# Mutations in a minibinder designed against DnaJ

The target is the molecular chaperone DnaJ from Pseudomonadota, possibly a single domain of it.

Target sequence: MTLARDHYATLGVAPNATPELIKAAYRKKATQYHPDKNPSPDAAARFREVQEAYEVVSNPERRKAYDDYRQRSLIDDPLAVAREISAKYIQEIMN

Starting binder sequence: SKLKKLKRKIKKAKKFLKFLKQLLKEVERIIKALEKEASSSEDSEVIEKKIKKFKEAREFLEEQKKKVKKLIKKFEEEVEEVEEEQ

A model of the two together, with the target as the first chain:
Amino acid sequence: MTLARDHYATLGVAPNATPELIKAAYRKKATQYHPDKNPSPDAAARFREVQEAYEVVSNPERRKAYDDYRQRSLIDDPLAVAREISAKYIQEIMN
Amino acid sequence: SKLKKLKRKIKKAKKFLKFLKQLLKEVERIIKALEKEASSSEDSEVIEKKIKKFKEAREFLEEQKKKVKKLIKKFEEEVEEVEEEQ
Repeated sequence: MTLARDHYATLGVAPNATPELIKAAYRKKATQYHPDKNPSPDAAARFREVQEAYEVVSNPERRKAYDDYRQRSLIDDPLAVAREISAKYIQEIMN
Repeated sequence: SKLKKLKRKIKKAKKFLKFLKQLLKEVERIIKALEKEASSSEDSEVIEKKIKKFKEAREFLEEQKKKVKKLIKKFEEEVEEVEEEQ
């Protein structure tokens, strides 16, 4: 799991999203990319990404550790982080 | 349908815009914190270099925000065109 892969962008939620919004976003995306309903190779990869993102941000302890690590990575190389996250969101819009 | 797909794109783009605004607030907060540190530290050259990197990121994110706003407007115009063809 790399920090350059933003979990909030994967779920399509803001970083300050409530646990309820995170859960709702997960269910929607998991259904959308579920292999039974969407057999494309891209859907399988996105389904795994959605699962990984939810595993991290649904648990309060893991979410805090992730948020702290995001903040530290932003400090180290802010432009790289900004570019990676933006590219992920743009990919989601165009897909 | 084409209309449903366009409306979904608008929703996703608006979520991205909210994220960009939130990230810009965080970057601005960090810049301000670094500027305070620079004014009270003898290692200001290292801190100033970090400030420059964050200002570059701010500039990139501001550009992305402008692009997403234009994209939302474009999609909303496309929705109107589809609805007027009825």

Nothing here was measured experimentally; all structures and effects on binding are computational predictions.

## Round 1

The first mutation puts serine in place of Arg8, a residue in the binder's first helix with no steady target contact. It is predicted to bind no differently from the reference (the best design so far, here the starting sequence), which is retained. Serine makes no lasting contact either, which likely explains the tolerance.

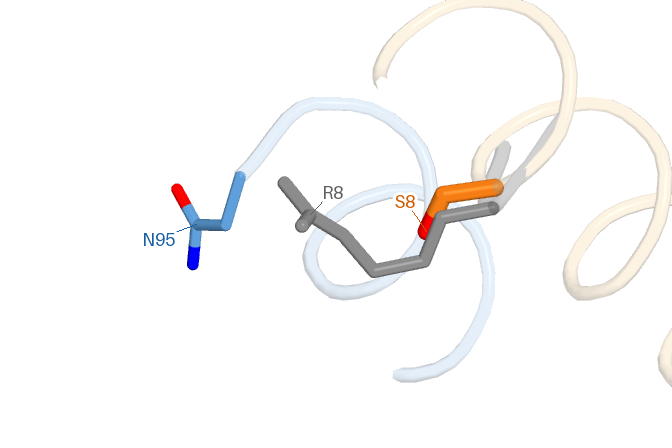
Serine in place of Arg8 with target Asn95; close-ups show the old side chain gray, the new one orange and target residues blue. Here and below, any dashes link polar atoms that lie close in one sampled model; a bond that most other predictions lack is treated as absent in the text.

## Round 2

Serine goes in place of Gln22, which grazes Pro15 and Asn16 in a target loop. The predicted effect on binding is null, and the reference stands. The shorter side chain loses these marginal contacts, suggesting that they contribute little.

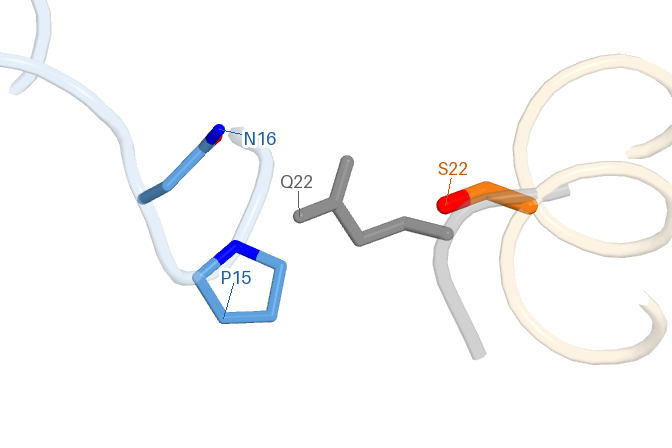
Serine in place of Gln22, with target Pro15 and Asn16.

## Round 3

This round evaluates tyrosine in place of Lys11, whose positive charge lies close to that of target Lys28. The resulting binder is predicted to be about as tight as the reference, which is kept. Tyrosine removes the like-charge pairing but finds no steady contact, so any repulsion here appears to cost little.

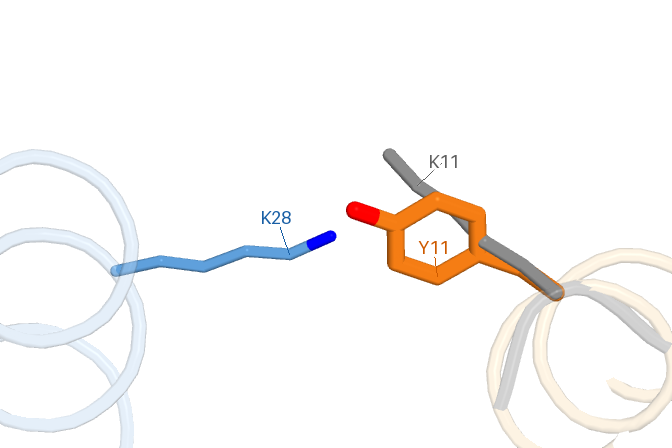
Tyrosine in place of Lys11, with target Lys28.

## Round 4

Arginine is tried in place of Lys11, the same neighbor of target Lys28. Predicted binding is essentially unchanged, and the lysine stays. Arginine preserves the like-charge pairing, and together with the tyrosine result this suggests a permissive position.

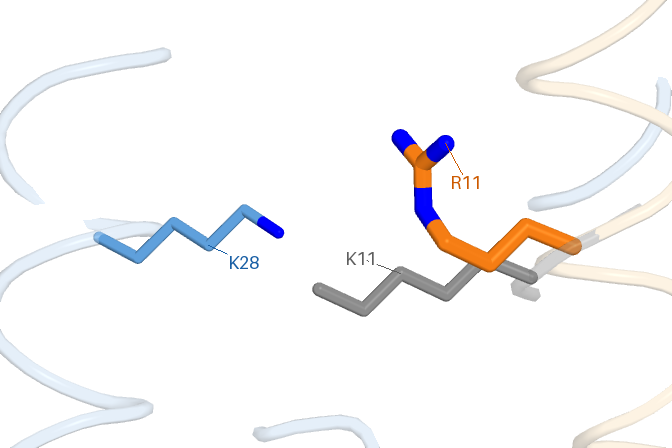
Arginine in place of Lys11, with target Lys28.

## Round 5

The mutation is histidine in place of Lys12, which sits near the like charge of target Lys29, hydrogen-bonds to the backbone of target Glu92 and packs against target Ile93. The computed effect is neutral, leaving the reference as it is. Histidine rests against target Glu92 and Ile93, with neither the charge conflict nor the hydrogen bond. The relief and the loss may offset each other.

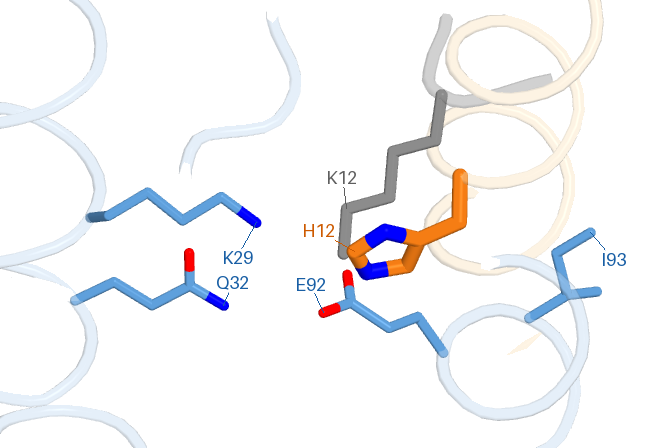
Histidine in place of Lys12, with target Lys29, Gln32, Glu92 and Ile93.

## Round 6

Threonine goes in place of Lys15, a first-helix residue that only brushes Gly12 in the target loop. The result is a far tighter predicted binder, which becomes the reference.

Threonine packs against target Val13. Elsewhere, binder Gln22 settles against target Asn16, and binder Leu23 against target Leu74 and Ala82. A compact, branched side chain probably fits this loop better than a long, charged one and may let the helix seat more closely.

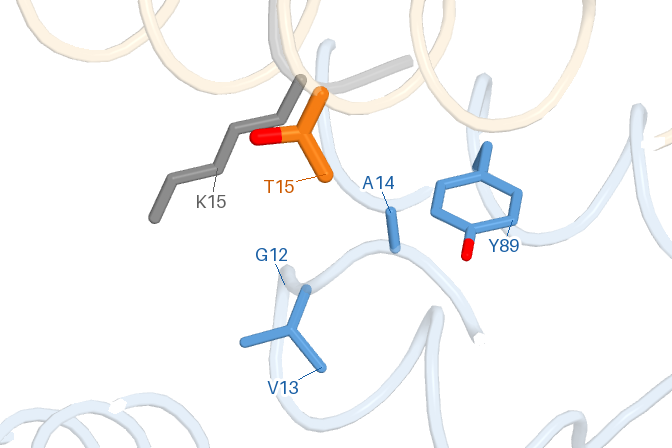
Threonine in place of Lys15, with target Gly12, Val13, Ala14 and Tyr89.

## Round 7

Leucine is tried in place of Phe19, whose ring lies against target Pro15, Ile85 and Tyr89. The mutation is predicted to weaken binding and is not carried forward.

Leucine keeps the same partners, and binder Ala57 gains target Leu79. However, binder Leu23 loses target Leu74 and Ala82, and binder Phe54 also loses Leu74. Leucine may fill the ring's space less well, though these shifts do not establish a cause.

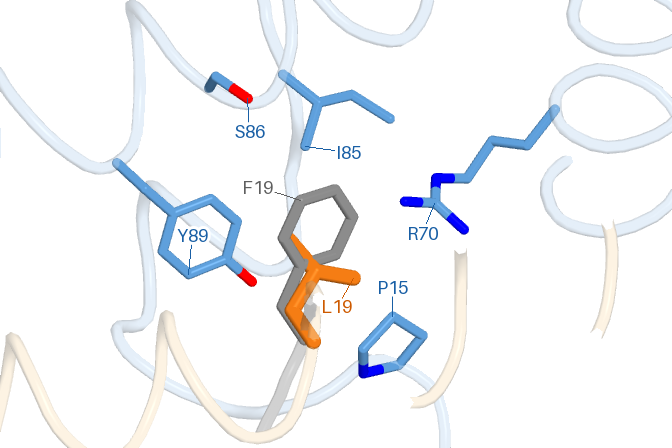
Leucine in place of Phe19, with target Pro15, Arg70, Ile85, Ser86 and Tyr89.

## Round 8

The mutation is serine in place of Ala13, which in the current reference makes only glancing contact with target Ile93. Its predicted effect is favorable, and this design becomes the reference. Serine touches the same residue just as lightly, so the contacts do not explain the gain.

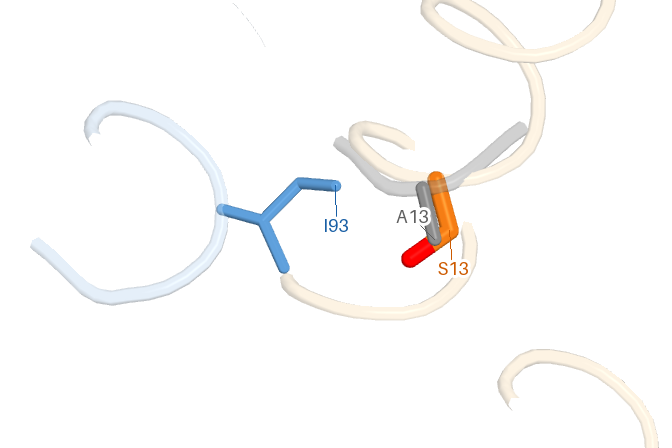
Serine in place of Ala13, with target Ile93.

## Round 9

This round evaluates glycine in place of Glu26, a first-helix residue that hydrogen-bonds to target Gln71. The resulting binder is predicted to be far looser than the reference and is discarded. Glycine makes no steady contact, and binder Leu23 loses its packing against target Ala82. The missing hydrogen bond is a likely cause, perhaps compounded by glycine's tendency to destabilize helices.

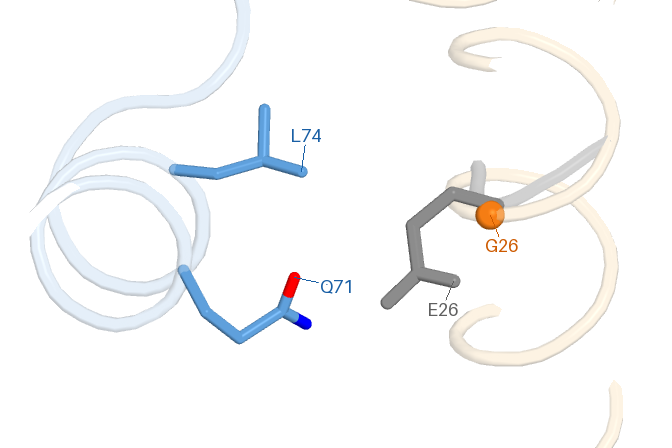
Glycine in place of Glu26, with target Gln71 and Leu74.

## Round 10

Histidine is tried in place of Glu26, the hydrogen-bond partner of target Gln71. The binder is predicted to bind much worse, so glutamate remains. Histidine only skims target Gln71 and Leu74 and forms no hydrogen bond. Glycine and histidine share this loss, which points to the bond itself as important.

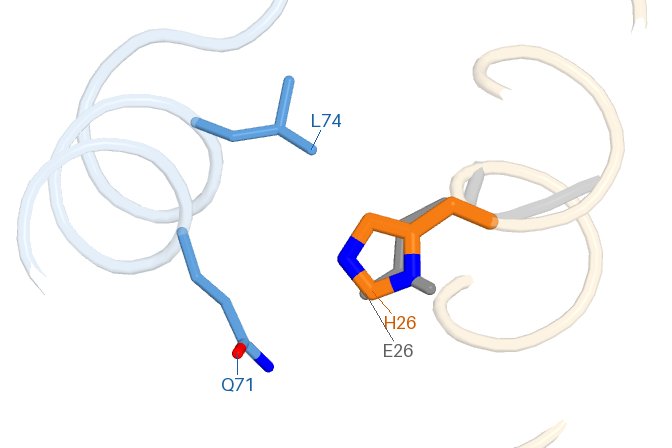
Histidine in place of Glu26, with target Gln71 and Leu74.

## Round 11

Serine goes in place of Phe60, which projects from the binder's second helix onto target Leu79, Ala82, Arg83 and Ser86. The computed effect is strongly unfavorable, and the reference is kept. The complex cannot be modelled with confidence, so no new contacts can be assigned. A small polar side chain presumably cannot replace the ring's broad packing along this target helix.

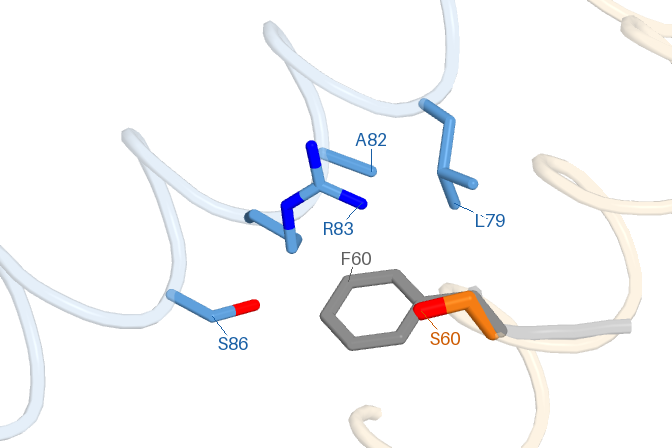
Serine in place of Phe60, with target Leu79, Ala82, Arg83 and Ser86.

## Round 12

The mutation is valine in place of Phe19, the ring that contacts target Pro15, Ile85 and Tyr89. The result is a tighter predicted binder and the new reference.

Valine keeps target Tyr89 and picks up Ala14, while binder Glu26 gains target Leu74. Binder Gln22 loses its packing on target Asn16, and binder Leu23 loses target Leu74 and Ala82. Since Leu23 also lost these contacts in round 7, that loss alone is unlikely to explain leucine's result. Valine's short, branched shape may suit the loop in a way that leucine's longer one does not.

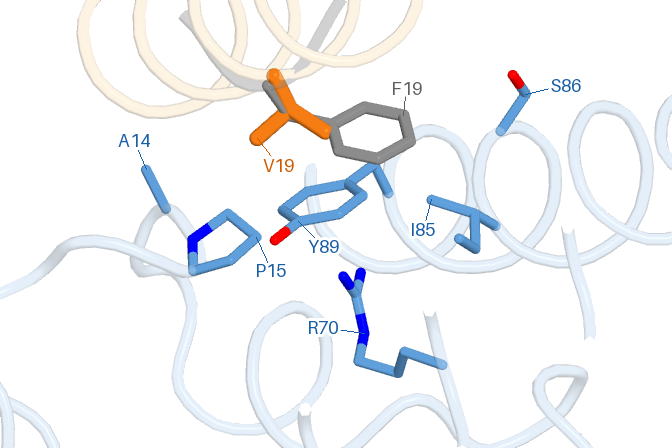
Valine in place of Phe19, with target Ala14, Pro15, Arg70, Ile85, Ser86 and Tyr89.

## Round 13

Aspartate is tried in place of Thr15, which packs against target Val13. It is predicted to weaken binding greatly, and threonine is retained. Like the original lysine, aspartate merely brushes target Gly12. With either charge faring poorly, this site seems to favor an uncharged side chain that can pack against the loop.

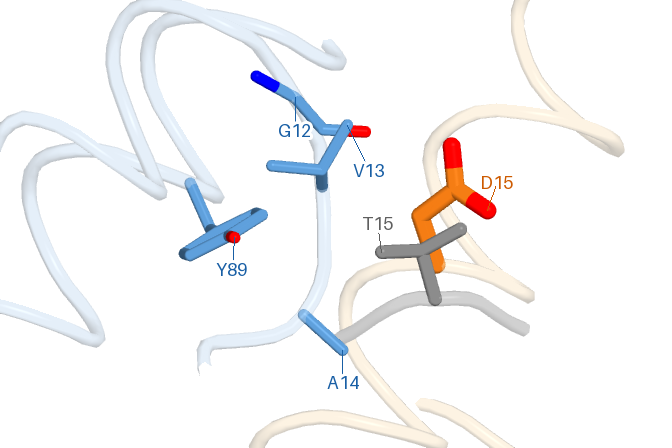
Aspartate in place of Thr15, with target Gly12, Val13, Ala14 and Tyr89.

## Round 14

Glutamate goes in place of Lys12, which lies near target Lys29, bonds to the backbone of target Glu92 and packs against target Ile93. The predicted effect is favorable, and the mutation joins the reference.

Glutamate forms a salt bridge with target Lys29. Binder Arg8 now hydrogen-bonds to the backbone of target Glu92 and Asn95, although it also comes near the like charge of Lys29. Histidine removed the repulsion at position 12 without benefit, so the added attraction probably matters here.

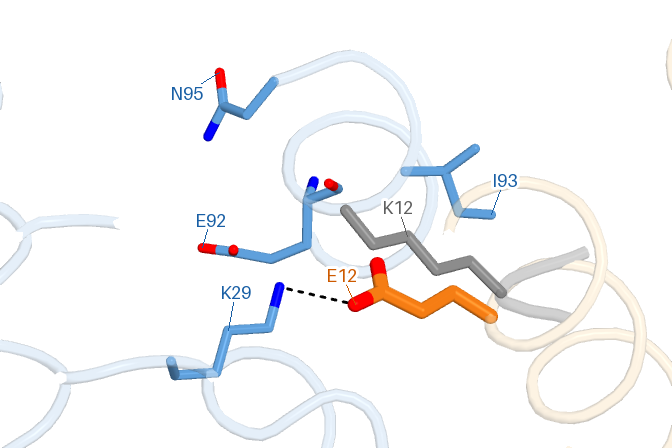
Glutamate in place of Lys12, with target Lys29, Glu92, Ile93 and Asn95.

## Round 15

This round evaluates arginine in place of Glu26, which now both hydrogen-bonds to target Gln71 and packs against target Leu74. The resulting binder is predicted to be about as tight as the reference, which stands. Arginine preserves both interactions despite its opposite charge. Taken with glycine and histidine, this suggests that reach and hydrogen bonding matter more here than the sign of the charge.

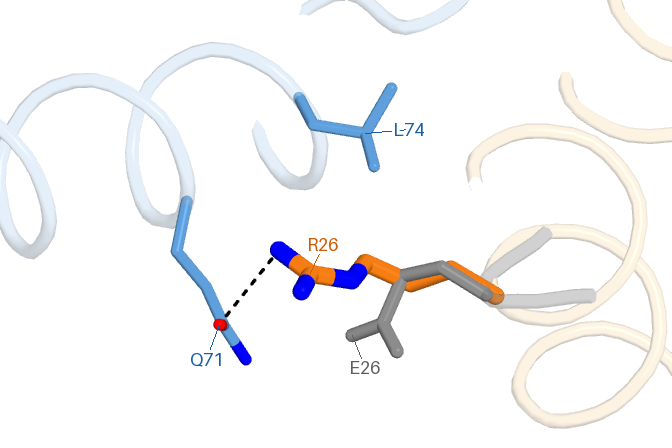
Arginine in place of Glu26, with target Gln71 and Leu74.

## Round 16

Threonine is tried in place of Gln22, which lightly touches target Ala14, Pro15 and Asn16. Predicted binding is much the same, and glutamine stays. Threonine has no steady contact, as with serine earlier, again suggesting that this position is peripheral.

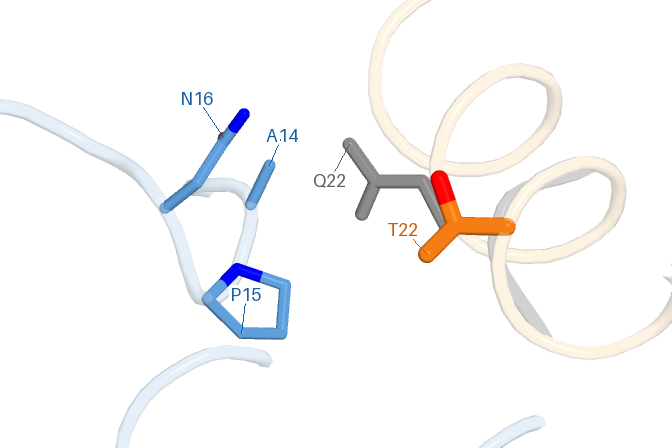
Threonine in place of Gln22, with target Ala14, Pro15 and Asn16.

## Round 17

The mutation is aspartate in place of Arg8, which lies near target Lys29 and hydrogen-bonds to the backbone of target Glu92 and Asn95. The computed effect is null, and the reference is unchanged. Aspartate trades those bonds for a salt bridge with target Lys28, and binder Lys11 is no longer close to that lysine. The improved charge pairing may simply balance the lost bonds.

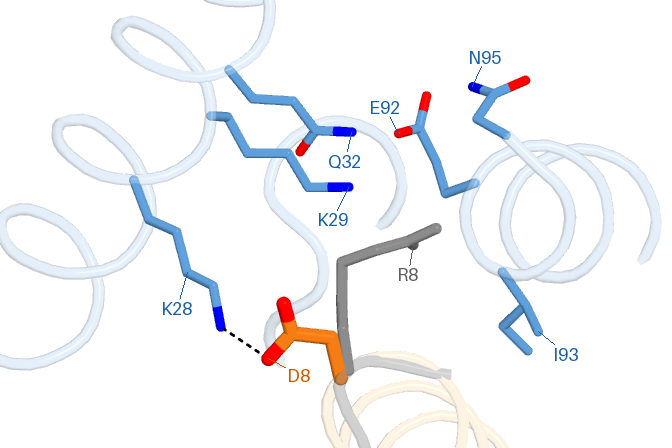
Aspartate in place of Arg8, with target Lys28, Lys29, Gln32, Glu92, Ile93 and Asn95.

## Round 18

Proline goes in place of Leu20, a first-helix residue in faint contact with target Ser86. The result is a far looser predicted binder, which is not kept.

Proline makes no steady contact, and losses spread along the helix: binder Arg8 loses its bond to target Glu92, binder Thr15 leaves target Ala14, and binder Phe16 leaves target Ile90. Proline lacks the backbone hydrogen needed for helical bonding and probably distorts the helix that positions these residues.

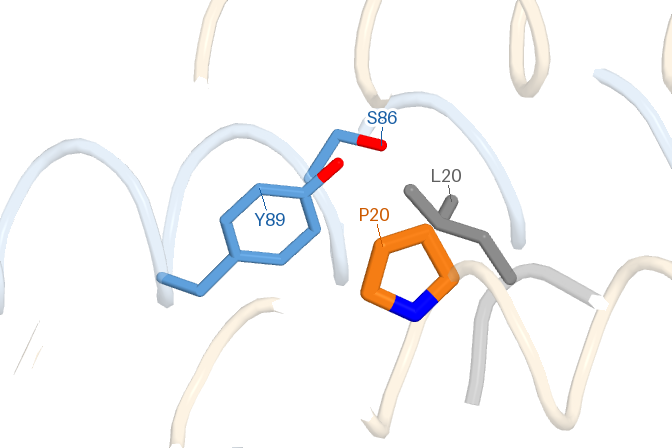
Proline in place of Leu20, with target Ser86 and Tyr89.

## Round 19

Glutamine is tried in place of Arg8, the residue near target Lys29 that bonds to the backbone of target Glu92 and Asn95. It is predicted to bind no differently, so arginine remains. Glutamine instead hydrogen-bonds to and packs against target Lys28, while binder Phe75 loses target Met94. Position 8 appears to accept several polar arrangements with no net advantage.

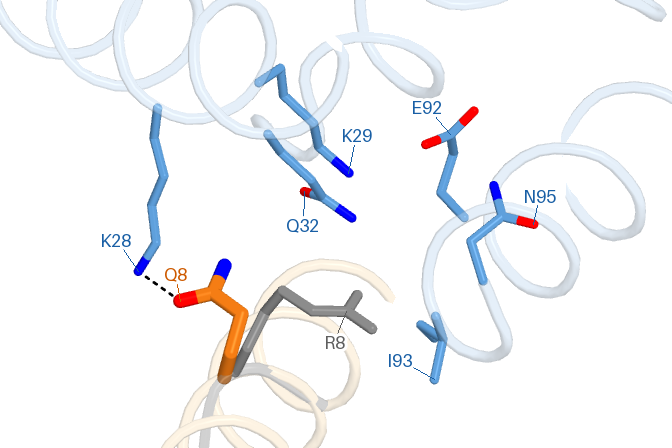
Glutamine in place of Arg8, with target Lys28, Lys29, Gln32, Glu92, Ile93 and Asn95.

## Final design

The best design is the reference from round 14. It carries glutamate in place of Lys12, serine in place of Ala13, threonine in place of Lys15 and valine in place of Phe19. It is predicted to bind far better than the starting design, with a confidently modelled interface.

Final binder sequence: SKLKKLKRKIKESKTFLKVLKQLLKEVERIIKALEKEASSSEDSEVIEKKIKKFKEAREFLEEQKKKVKKLIKKFEEEVEEVEEEQ

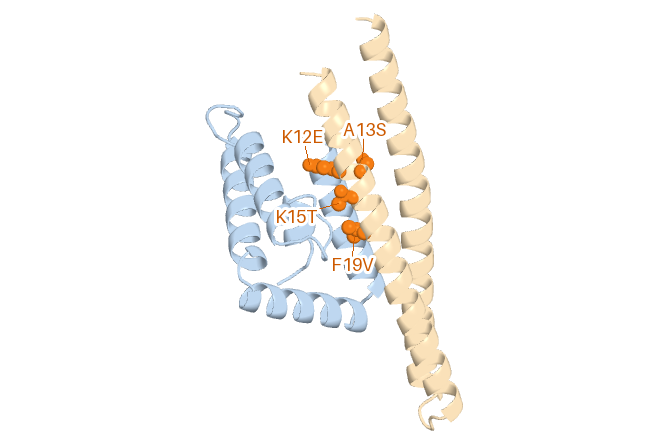
The final complex, with the target pale blue, the binder pale orange and side chains that differ from the start as orange spheres.

## What the predictions favor

The predictions favor broad nonpolar packing along the target's C-terminal helical surface. Binder Phe60 covers target Leu79, Ala82, Arg83 and Ser86, and appears to need its bulk. Binder Phe16 covers target Ser86, Tyr89, Ile90 and Ile93. Binder Lys9, Phe54, Ala57, Leu61, Leu71 and Phe75 add packing between target Ile75 and Met94, though neither these positions nor Phe16 were varied.

Against the target loop at Val13 and Ala14, short, branched, uncharged side chains do best: threonine at binder position 15 and valine at 19. Position 12 favors an acidic partner for target Lys29, and position 26 a long polar side chain that can hydrogen-bond to target Gln71. Serine is preferred to alanine at 13 for reasons that remain unclear, while positions 8, 11 and 22 tolerate every substitution tried.

The changes to avoid, according to the predictions, are a charged residue at binder position 15, leucine at 19, proline within the helix at 20, loss of the hydrogen bond at 26 and a small polar residue at 60.